Redesigning an antibody Fv against a Hyphomicrobiales monooxygenase

The site posed a problem of gripping a surface with few handles. Its helices and adjoining loop offered alanines, a proline, a leucine and a phenylalanine, interspersed with charged residues. A binder had to cover nonpolar patches without stranding polar groups.

The target was a monooxygenase from Hyphomicrobiales, possibly a single domain of it: MTTLLQFDFAFDGPWGKDLEPACRELADDIAAQPGLIWKLWGENPVARRSSGVYLFETPEAAEAYIAKHTPRLAAFGVADPGLSRFTLNLPLSRATRAPL

The starting Fv was: VH: QVQLTESGPGLVAPSQSLSITCTVSGFSLTSHGVHWVRQPPGKGLEWLVVIYTKGKKVYNSALKSRLSISKDNSKSQVFLKMNSLQTDDTAMYYCARRGWLDYWGQGTTLTVSS VL: DIELTQSPATLSVTPGDSVSLSCRASQSVLNFLHWYQQKSHESPRLLIKYTSTLESGIPSRFSGSGSGTDFTLSINSVETEDFGMYFCQQAVDWIYTFGGGTKLEIK

Folding the sequences together gives this model.
């Protein structure tokens, strides 16, 4: 079943273009993650929060990613991220033009 | 100003237990994790353990059975305990902040000797 | 655990020389590789985080490069205050590890 995964956490920066050098190789690795369809990188510098929203082909692929990614977030100083898992409602998501 | 300060017993007999304290200032233990690292005399650095902001703990694989870590957020203190000390546990013990260890304490020496 | 191998173990140089220190990981650590300096009788000091990001207050003669399994710390025109130990450390997984260190000493 297609799985929607969200990490959401307090984050002190850097933001935008200043984040890219520290995360470029991480982003490339995430792009190659088995079963990942896509990831959206979200940030709110005013609220000092960051988010990743992911679409995975299966819940097993999402769980493998969670196990791999949580220590990497801890290395960035994010030890206890908010984590939410959802089964994708595919018909409603398509009706609102979700990318796949 | 971020500061970490280690304090411990200095000298301990073999088979006894170690307790050392890391006292932090300039940041909250609810905002950053704290790591312990040791360095035997004339040797390299060995990562021991981390305690994260909400209490998750990760231990060095080889030492897991002998280590424990805890903290008191209101006192800004992190506590390391190591059981069954041997002479090769003689080292400088440091606490450090974050995943890239941006601030270190000055260290406290532990000598394990009869 | 991820093993980090530093080479050479000792590097003897004259002030003004430029040097490169190597760190090799047993498996990919992406760019989650940090460098520390430790002078005699001092605590380690963070020099470089995430392979190439210079920590605030560190002189620009220090630089880092590499990715994956092969990493280099470069010191352009070594100064007398640069002699000491250099350690790499990985943070890609839950259990962190340090390299064995490279001693930079005066020739």
């Amino acid at each position: 079943m297609t799985t929607l995964l969200q990490f959401d956490f307090a984050f002190d920066g850097p933001w935008g273009k200043d984040l890219e050098p520290a995360c470029r190789e991480l982003a490339d690795d995430i792009a190659a993650q088995p079963g990942l369809i896509w990831k959206l990188w979200g940030e709110n510098p005013v609220a000092r929060r960051s988010s990743g929203v992911y679409l995975f082909e299966t819940p097993e692929a999402a769980e493998a990613y969670i196990a791999k990614h949580t220590p990497r977030l801890a290395a960035f100083g994010v030890a206890d991220p908010g984590l939410s898992r959802f089964t994708l409602n595919l018909p409603l998501s398509r009706a609102t033009r979700a990318p796949l | 100003q971020v500061q970490l300060t280690e304090s411990g017993p200095g000298l301990v007999a073999p088979s006894q237990s170690l307790s050392i304290t890391c006292t932090v200032s300039g940041f909250s233990l609810t905002s950053h994790g704290v790591h312990w690292v040791r360095q035997p005399p004339g040797k390299g650095l060995e990562w021991l353990v981390v305690i994260y902001t909400k209490g998750k703990k990760v231990y060095n694989s080889a030492l897991k059975s002998r280590l424990s870590i805890s903290k008191d957020n209101s006192k800004s203190q992190v506590f390391l305990k190591m059981n069954s000390l041997q002479t090769d546990d003689t080292a400088m013990y440091y606490c450090a902040r974050r995943g890239w260890l941006d601030y270190w304490g000055q260290g406290t020496t532990l000598t394990v000797s009869s | 655990d991820i093993e980090l191998t530093q080479s050479p173990a000792t590097l003897s140089v004259t002030p003004g020389d430029s040097v490169s220190l190597s760190c090799r990981a047993s498996q990919s650590v992406l760019n989650f590789l940090h460098w520390y300096q430790q002078k005699s009788h001092e605590s380690p000091r963070l020099l470089i985080k995430y392979t190439s990001t210079l920590e605030s207050g560190i002189p620009s003669r220090f630089s880092g490069s590499g990715s994956g399994t092969d990493f280099t710390l470069s010191i352009n025109s070594v100064e007398t205050e640069d002699f000491g130990m250099y350690f790499c450390q990985q943070a890609v997984d839950w259990i962190y590890t340090f390299g064995g260190g490279t001693k930079l000493e005066i020739k």

Numbering ran sequentially along each chain, and residues marked VH or VL belonged to the antibody. All structures, and the binding effects judged from them, were computed rather than measured. Each round modified the incumbent, the best design so far.

Round 1. Leucine in place of VL Phe32, with lysine in place of VL Tyr50, had a strongly negative predicted effect. The phenylalanine had packed against target Arg72, Ala75 and Phe76, while the tyrosine lay against Phe76 and hydrogen-bonded to the backbone of Ala75 and Phe76. The variant could not be placed reliably. Losing both rings around Phe76 was a plausible cause, though neither replacement could be blamed alone.

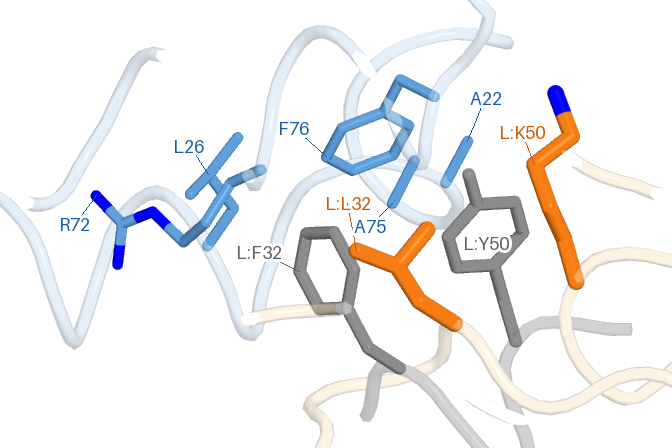
Leucine at VL 32 and lysine at VL 50 near target Arg72, Ala75 and Phe76, with old side chains gray, new ones orange and target residues blue. The close-ups each come from a single predicted structure, whose polar contacts are dashed; the text counts only contacts that most of the models share.

Round 2. With histidine in place of VL Asn31, the design scored far below the incumbent. The asparagine had hydrogen-bonded to the backbone of target Ala22, and without it no trustworthy complex emerged. Histidine can also donate a hydrogen bond, but its larger ring probably could not reproduce the amide's geometry.

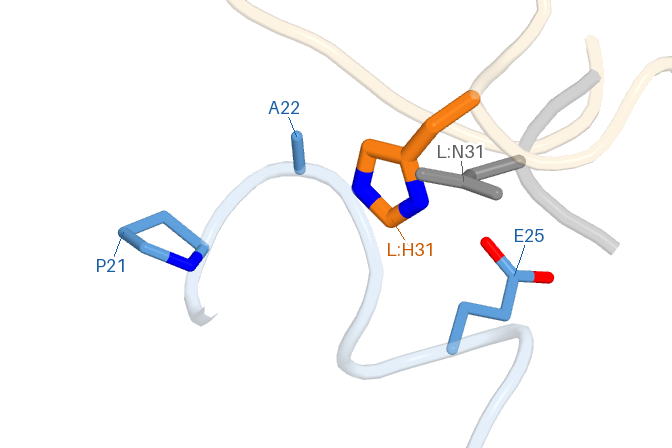
Histidine in place of VL Asn31, near target Pro21, Ala22 and Glu25.

Round 3. Phenylalanine in place of VH Trp100 underperformed in silico. The indole had rested on target Ala75 and Phe76, whereas the smaller ring only grazed Ala75. Aromatic character alone apparently could not substitute for tryptophan's reach.

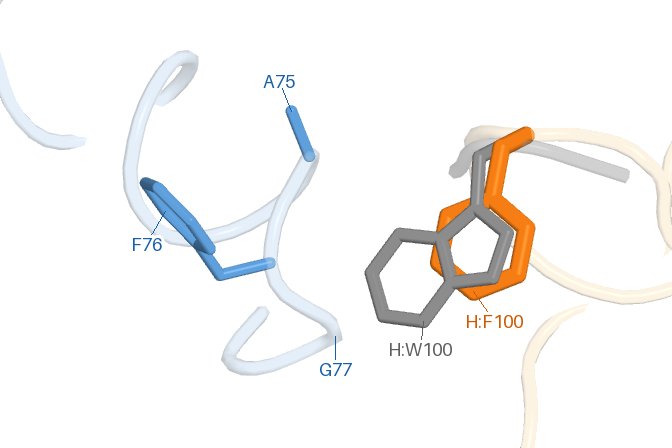
Phenylalanine in place of VH Trp100, near target Ala75, Phe76 and Gly77.

Round 4. Lysine in place of VH His32, with isoleucine in place of VL Val92, made the modelled interaction stronger, and this design became the incumbent. Neither residue at VH 32 touched the target consistently, and both at VL 92 packed against target Arg72. Isoleucine's extra carbon may have covered more of the arginine's aliphatic stem, but the contacts did not reveal which replacement helped.

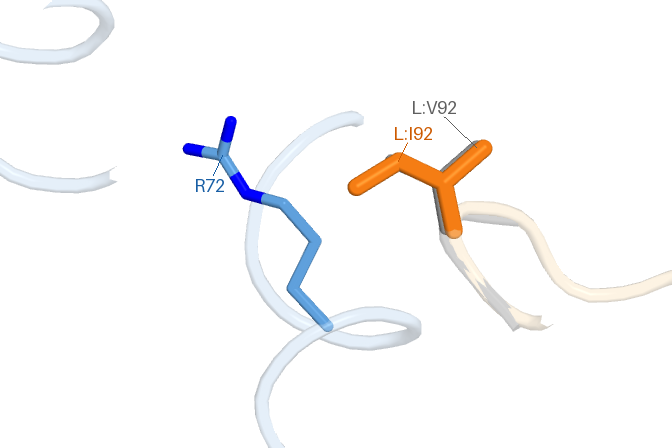
Isoleucine in place of VL Val92, beside target Arg72.

Round 5. Arginine in place of VL Tyr50, with phenylalanine in place of VL Tyr96, was predicted to diminish binding. Arginine still lay against target Phe76 but lacked the tyrosine's hydrogen bond to the Ala75 backbone, and VL 96 lost its light touch on Ala75. A flexible, charged side chain may have suited this nonpolar patch poorly, although the two effects were not separated.

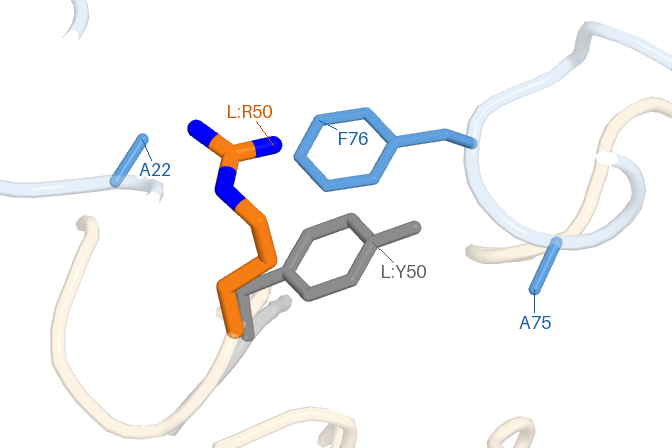
Arginine in place of VL Tyr50, near target Ala22, Ala75 and Phe76.

Round 6. Phenylalanine in place of VH Trp100, now with tyrosine in place of VL Trp94, left the modelled interaction much weaker. The VH indole had contacted target Phe76, and the VL indole had spanned Thr70, Pro71 and Ala74. No dependable binding arrangement remained. Since the VH replacement alone had done less harm in round 3, on an earlier incumbent, shrinking VL 94 probably added to the loss.

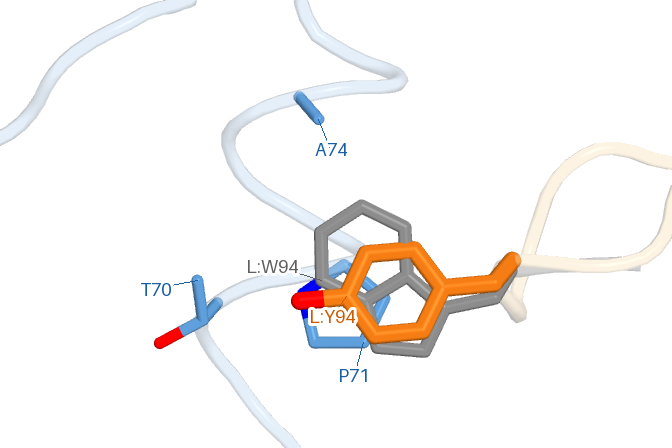
Tyrosine in place of VL Trp94, near target Thr70, Pro71 and Ala74.

Round 7. Alanine in place of VL Asp93, with phenylalanine in place of VL Tyr96, underperformed badly in silico. The original residues had only brushed target Pro71 and Ala75, respectively, yet the variant's position on the target became uncertain. Such marginal contacts did not explain the result; an effect on the shape of their shared loop was possible.

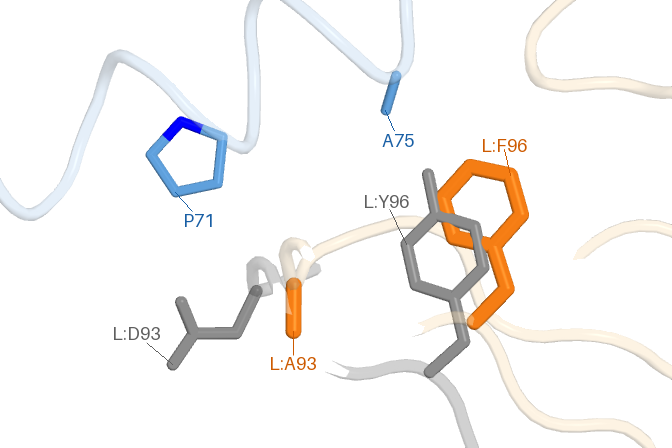
Alanine at VL 93 and phenylalanine at VL 96, near target Pro71 and Ala75.

Round 8. Alanine in place of VH Gly99, with threonine in place of VL Asp93, scored above the incumbent and succeeded it. Glycine had hardly reached target Ala75, whereas alanine packed against it; threonine merely skimmed Pro71, as aspartate had. A methyl group filling a small gap was the most visible explanation, but removing the aspartate's charge could also have contributed.

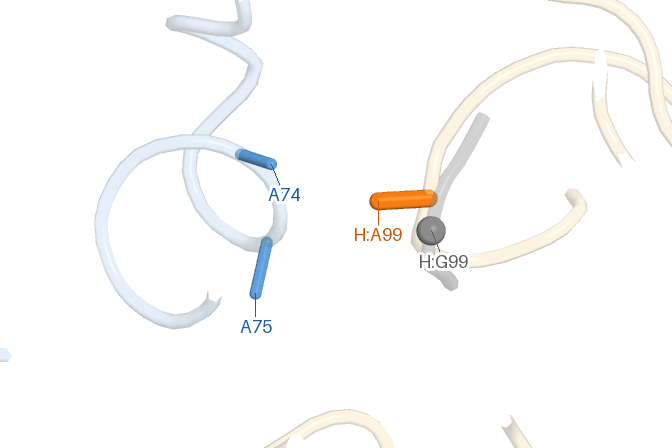
Alanine in place of VH Gly99, near target Ala74 and Ala75.

Round 9. For methionine in place of VH Tyr52 and tryptophan in place of VL Asn31, the predicted effect was sharply negative. The tyrosine had covered target Ala74 and Ala79, and the asparagine had bonded to the Ala22 backbone. The variant yielded no credible complex. As with histidine, bulk at VL 31 may have been hard to accommodate, though losing the VH ring could also have mattered.

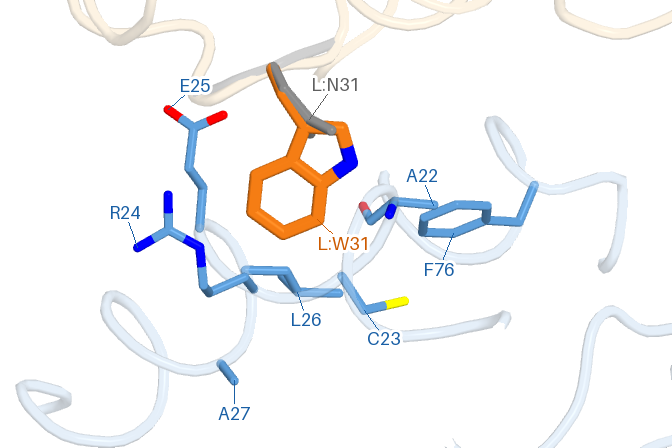
Tryptophan in place of VL Asn31, overlaid on the earlier design's pose near target Ala22, Glu25 and Leu26.

Round 10. Phenylalanine in place of VH Trp100, with aspartate in place of VL Phe32, was predicted to diminish binding greatly. Both original rings had contacted target Phe76, and the VL ring also Arg72 and Ala75. No reliable placement was found. Aspartate might in principle have paired with Arg72, but putting a charge against nonpolar neighbors likely compounded the cost of the smaller VH ring.

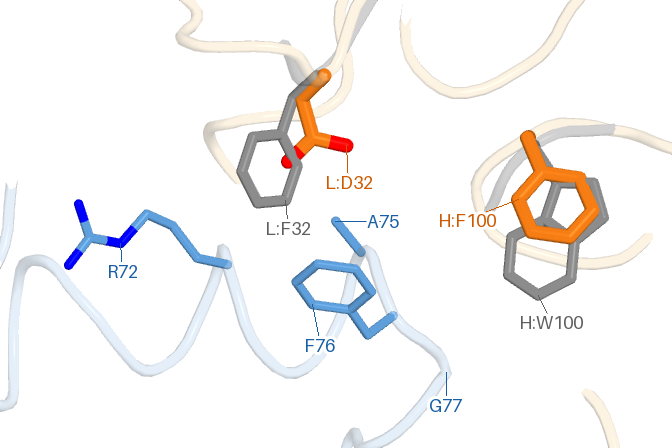
Aspartate at VL 32 and phenylalanine at VH 100, overlaid on the earlier design's pose near target Arg72, Ala75 and Phe76.

Round 11. A design with valine in place of VH Ala99 and arginine in place of VL Asn31 scored far below the incumbent. The old side chains had met target Ala75 and the Ala22 backbone, respectively, and the new ones could not be located with confidence. Branched valine may have overfilled its gap, but replacing the asparagine could have been sufficient, given round 2.

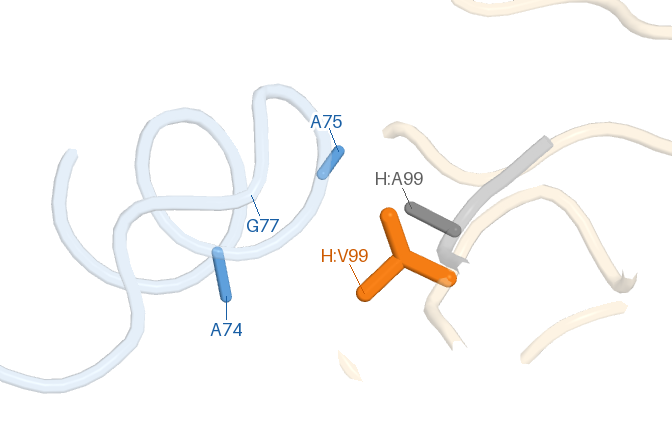
Valine in place of VH Ala99, near target Ala74, Ala75 and Gly77.

Round 12. The modelled interaction got much weaker with glutamine in place of VL Thr93 and tryptophan in place of VL Tyr96. Glutamine brushed target Ala74 as well as Pro71, and tryptophan packed on Ala74 where tyrosine had grazed Ala75. Elsewhere, VH Tyr52 exchanged Ala74 for Gly77, VH Lys54 lost its packing and salt bridge with target Asp80, and VH Lys32 gained both with target Asp12. The larger side chains may have shifted the antibody's seating.

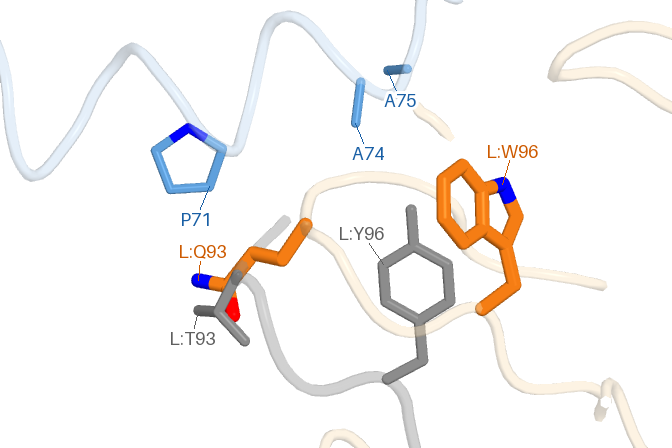
Glutamine at VL 93 and tryptophan at VL 96, near target Pro71, Ala74 and Ala75.

Round 13. Tyrosine in place of VL Ile92, with glycine in place of VL Thr93, scored about level with the incumbent, which was retained. Tyrosine kept the packing on target Arg72, and glycine lightly touched Arg72 and Ala74 in addition to Pro71. The VH contacts rearranged just as in round 12, so that shift alone could not explain the earlier loss, which more likely arose from the VL side chains themselves.

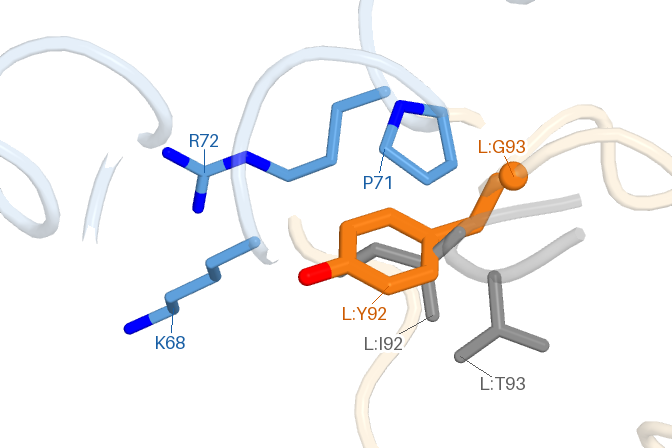
Tyrosine at VL 92 and glycine at VL 93, near target Lys68, Pro71 and Arg72.

Round 14. Valine in place of VL Trp94, with isoleucine in place of VL Tyr96, had a large negative predicted effect. The tryptophan had covered target Thr70, Pro71 and Ala74, while the tyrosine just reached Ala75. The resulting complex was too uncertain to interpret. Compact, branched side chains were still hydrophobic, but probably could not replace the flat faces of the rings.

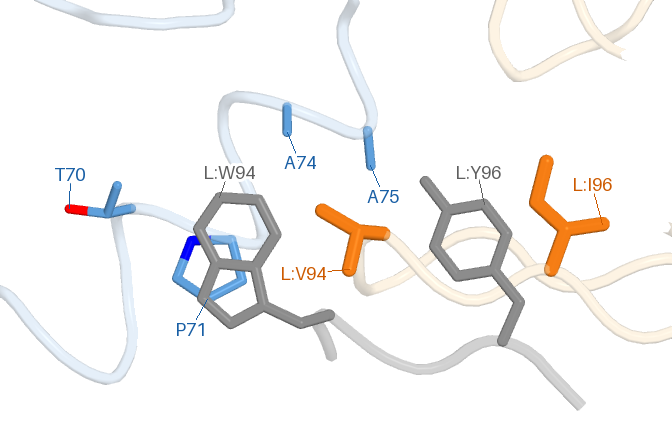
Valine at VL 94 and isoleucine at VL 96, near target Thr70, Pro71, Ala74 and Ala75.

Round 15. Isoleucine in place of VL Leu30, with histidine in place of VL Tyr50, underperformed in silico. Isoleucine kept leucine's contacts with target Leu26 and Asp29 and added Glu25. Histidine stayed against Phe76 without the hydrogen bond to Ala75, and VH Tyr52 lost contact with target Ala79. The smaller, more polar ring may have been a poorer partner for Phe76, though the isoleucine could have shared responsibility.

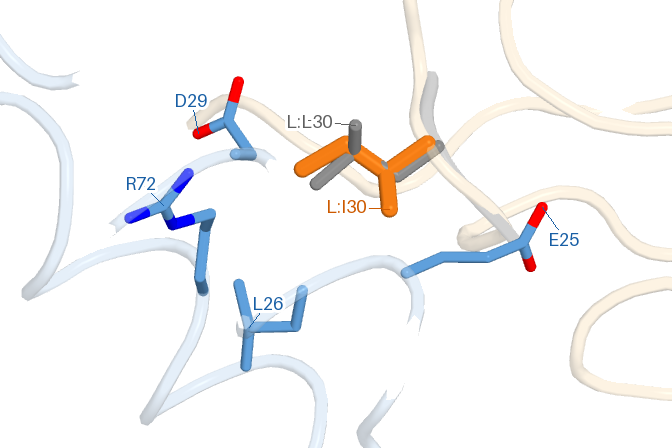
Isoleucine in place of VL Leu30, near target Glu25, Leu26 and Asp29.

Round 16. Glutamate in place of VL Asn31, with tyrosine in place of VL Ile92, made the modelled interaction far weaker. The original residues had engaged the target's Ala22 backbone and Arg72, respectively; the variant had no convincing placement. Because the tyrosine had been tolerated in round 13, suspicion fell on glutamate, whose carboxylate could not donate a hydrogen bond and may have been repelled by target Glu25.

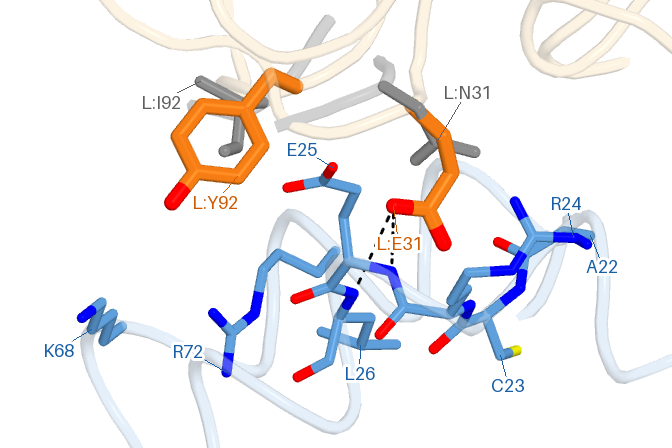
Glutamate at VL 31 and tyrosine at VL 92, near target Ala22, Glu25 and Arg72.

Round 17. Phenylalanine in place of VL Tyr50 was predicted to boost binding, and this design became the incumbent. The ring still packed against target Phe76, while the hydrogen bond to the Ala75 backbone disappeared with the hydroxyl. That bond perhaps had not repaid the cost of stripping water from the hydroxyl. Its loss was therefore an unlikely explanation for rounds 5 and 15, where a nonpolar ring had also been given up.

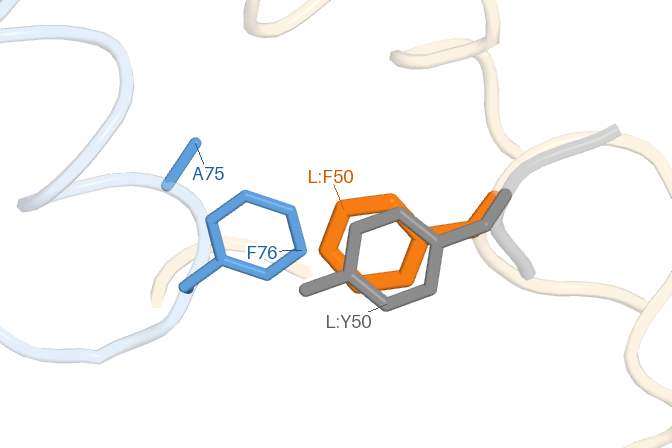
Phenylalanine in place of VL Tyr50, near target Ala75 and Phe76.

Round 18. With isoleucine in place of VH Tyr52 and tyrosine in place of VL Phe32, the design scored far below the incumbent. Isoleucine lost target Ala74 and only grazed Ala79. The new tyrosine retained Arg72 and Ala75 and hydrogen-bonded to the Arg72 backbone, but no longer packed against Phe76. The added bond apparently could not offset the packing lost on both chains.

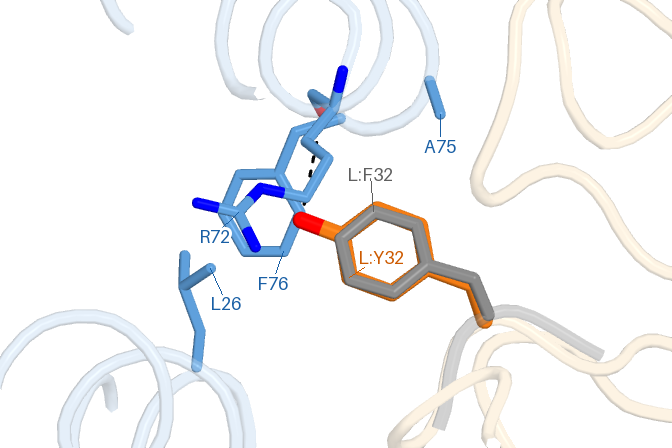
Tyrosine in place of VL Phe32, near target Arg72, Ala75 and Phe76.

The best design overall came from round 17. It carried VH Lys32 and Ala99 with VL Phe50, Ile92 and Thr93, had a confidently modelled interface, and far outperformed the starting Fv in silico.

Its sequence was: VH: QVQLTESGPGLVAPSQSLSITCTVSGFSLTSKGVHWVRQPPGKGLEWLVVIYTKGKKVYNSALKSRLSISKDNSKSQVFLKMNSLQTDDTAMYYCARRAWLDYWGQGTTLTVSS VL: DIELTQSPATLSVTPGDSVSLSCRASQSVLNFLHWYQQKSHESPRLLIKFTSTLESGIPSRFSGSGSGTDFTLSINSVETEDFGMYFCQQAITWIYTFGGGTKLEIK

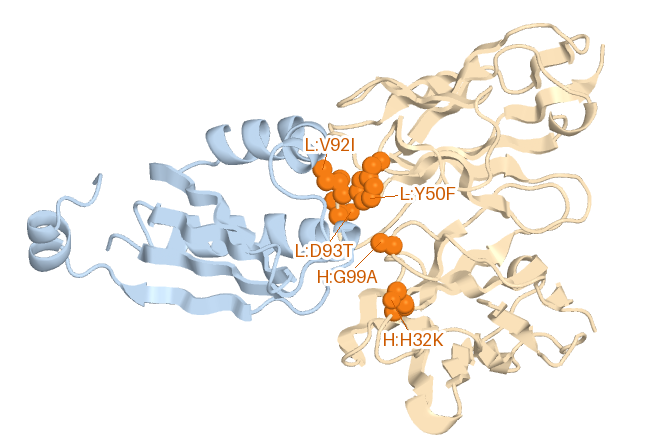
The final complex, with the target pale blue, the binder pale orange and side chains that differ from the start as orange spheres.

The predictions favored aromatic cover for target Ala75 and Phe76, supplied by phenylalanines at VL 32 and 50 and tryptophan at VH 100. They also favored keeping broad rings over the small neighboring residues: VL Trp94 on target Thr70, Pro71 and Ala74, and VH Tyr52 on Ala74 and Ala79. On the other helix, VL Asn31 supplied a compact amide for the target's Ala22 backbone, and every design that replaced it fell far behind. The preferred design also set VH Ala99 against target Ala75, VL Ile92 against Arg72, VL Leu30 against Leu26 and Asp29, and VH Lys54 against Asp80, although these were never tested singly.

With the caution that most replacements came in pairs, the predictions argued against shrinking the tryptophans, placing charge beside target Phe76, enlarging VL 31, replacing VL Tyr96, or trading close nonpolar packing for a hydrogen bond.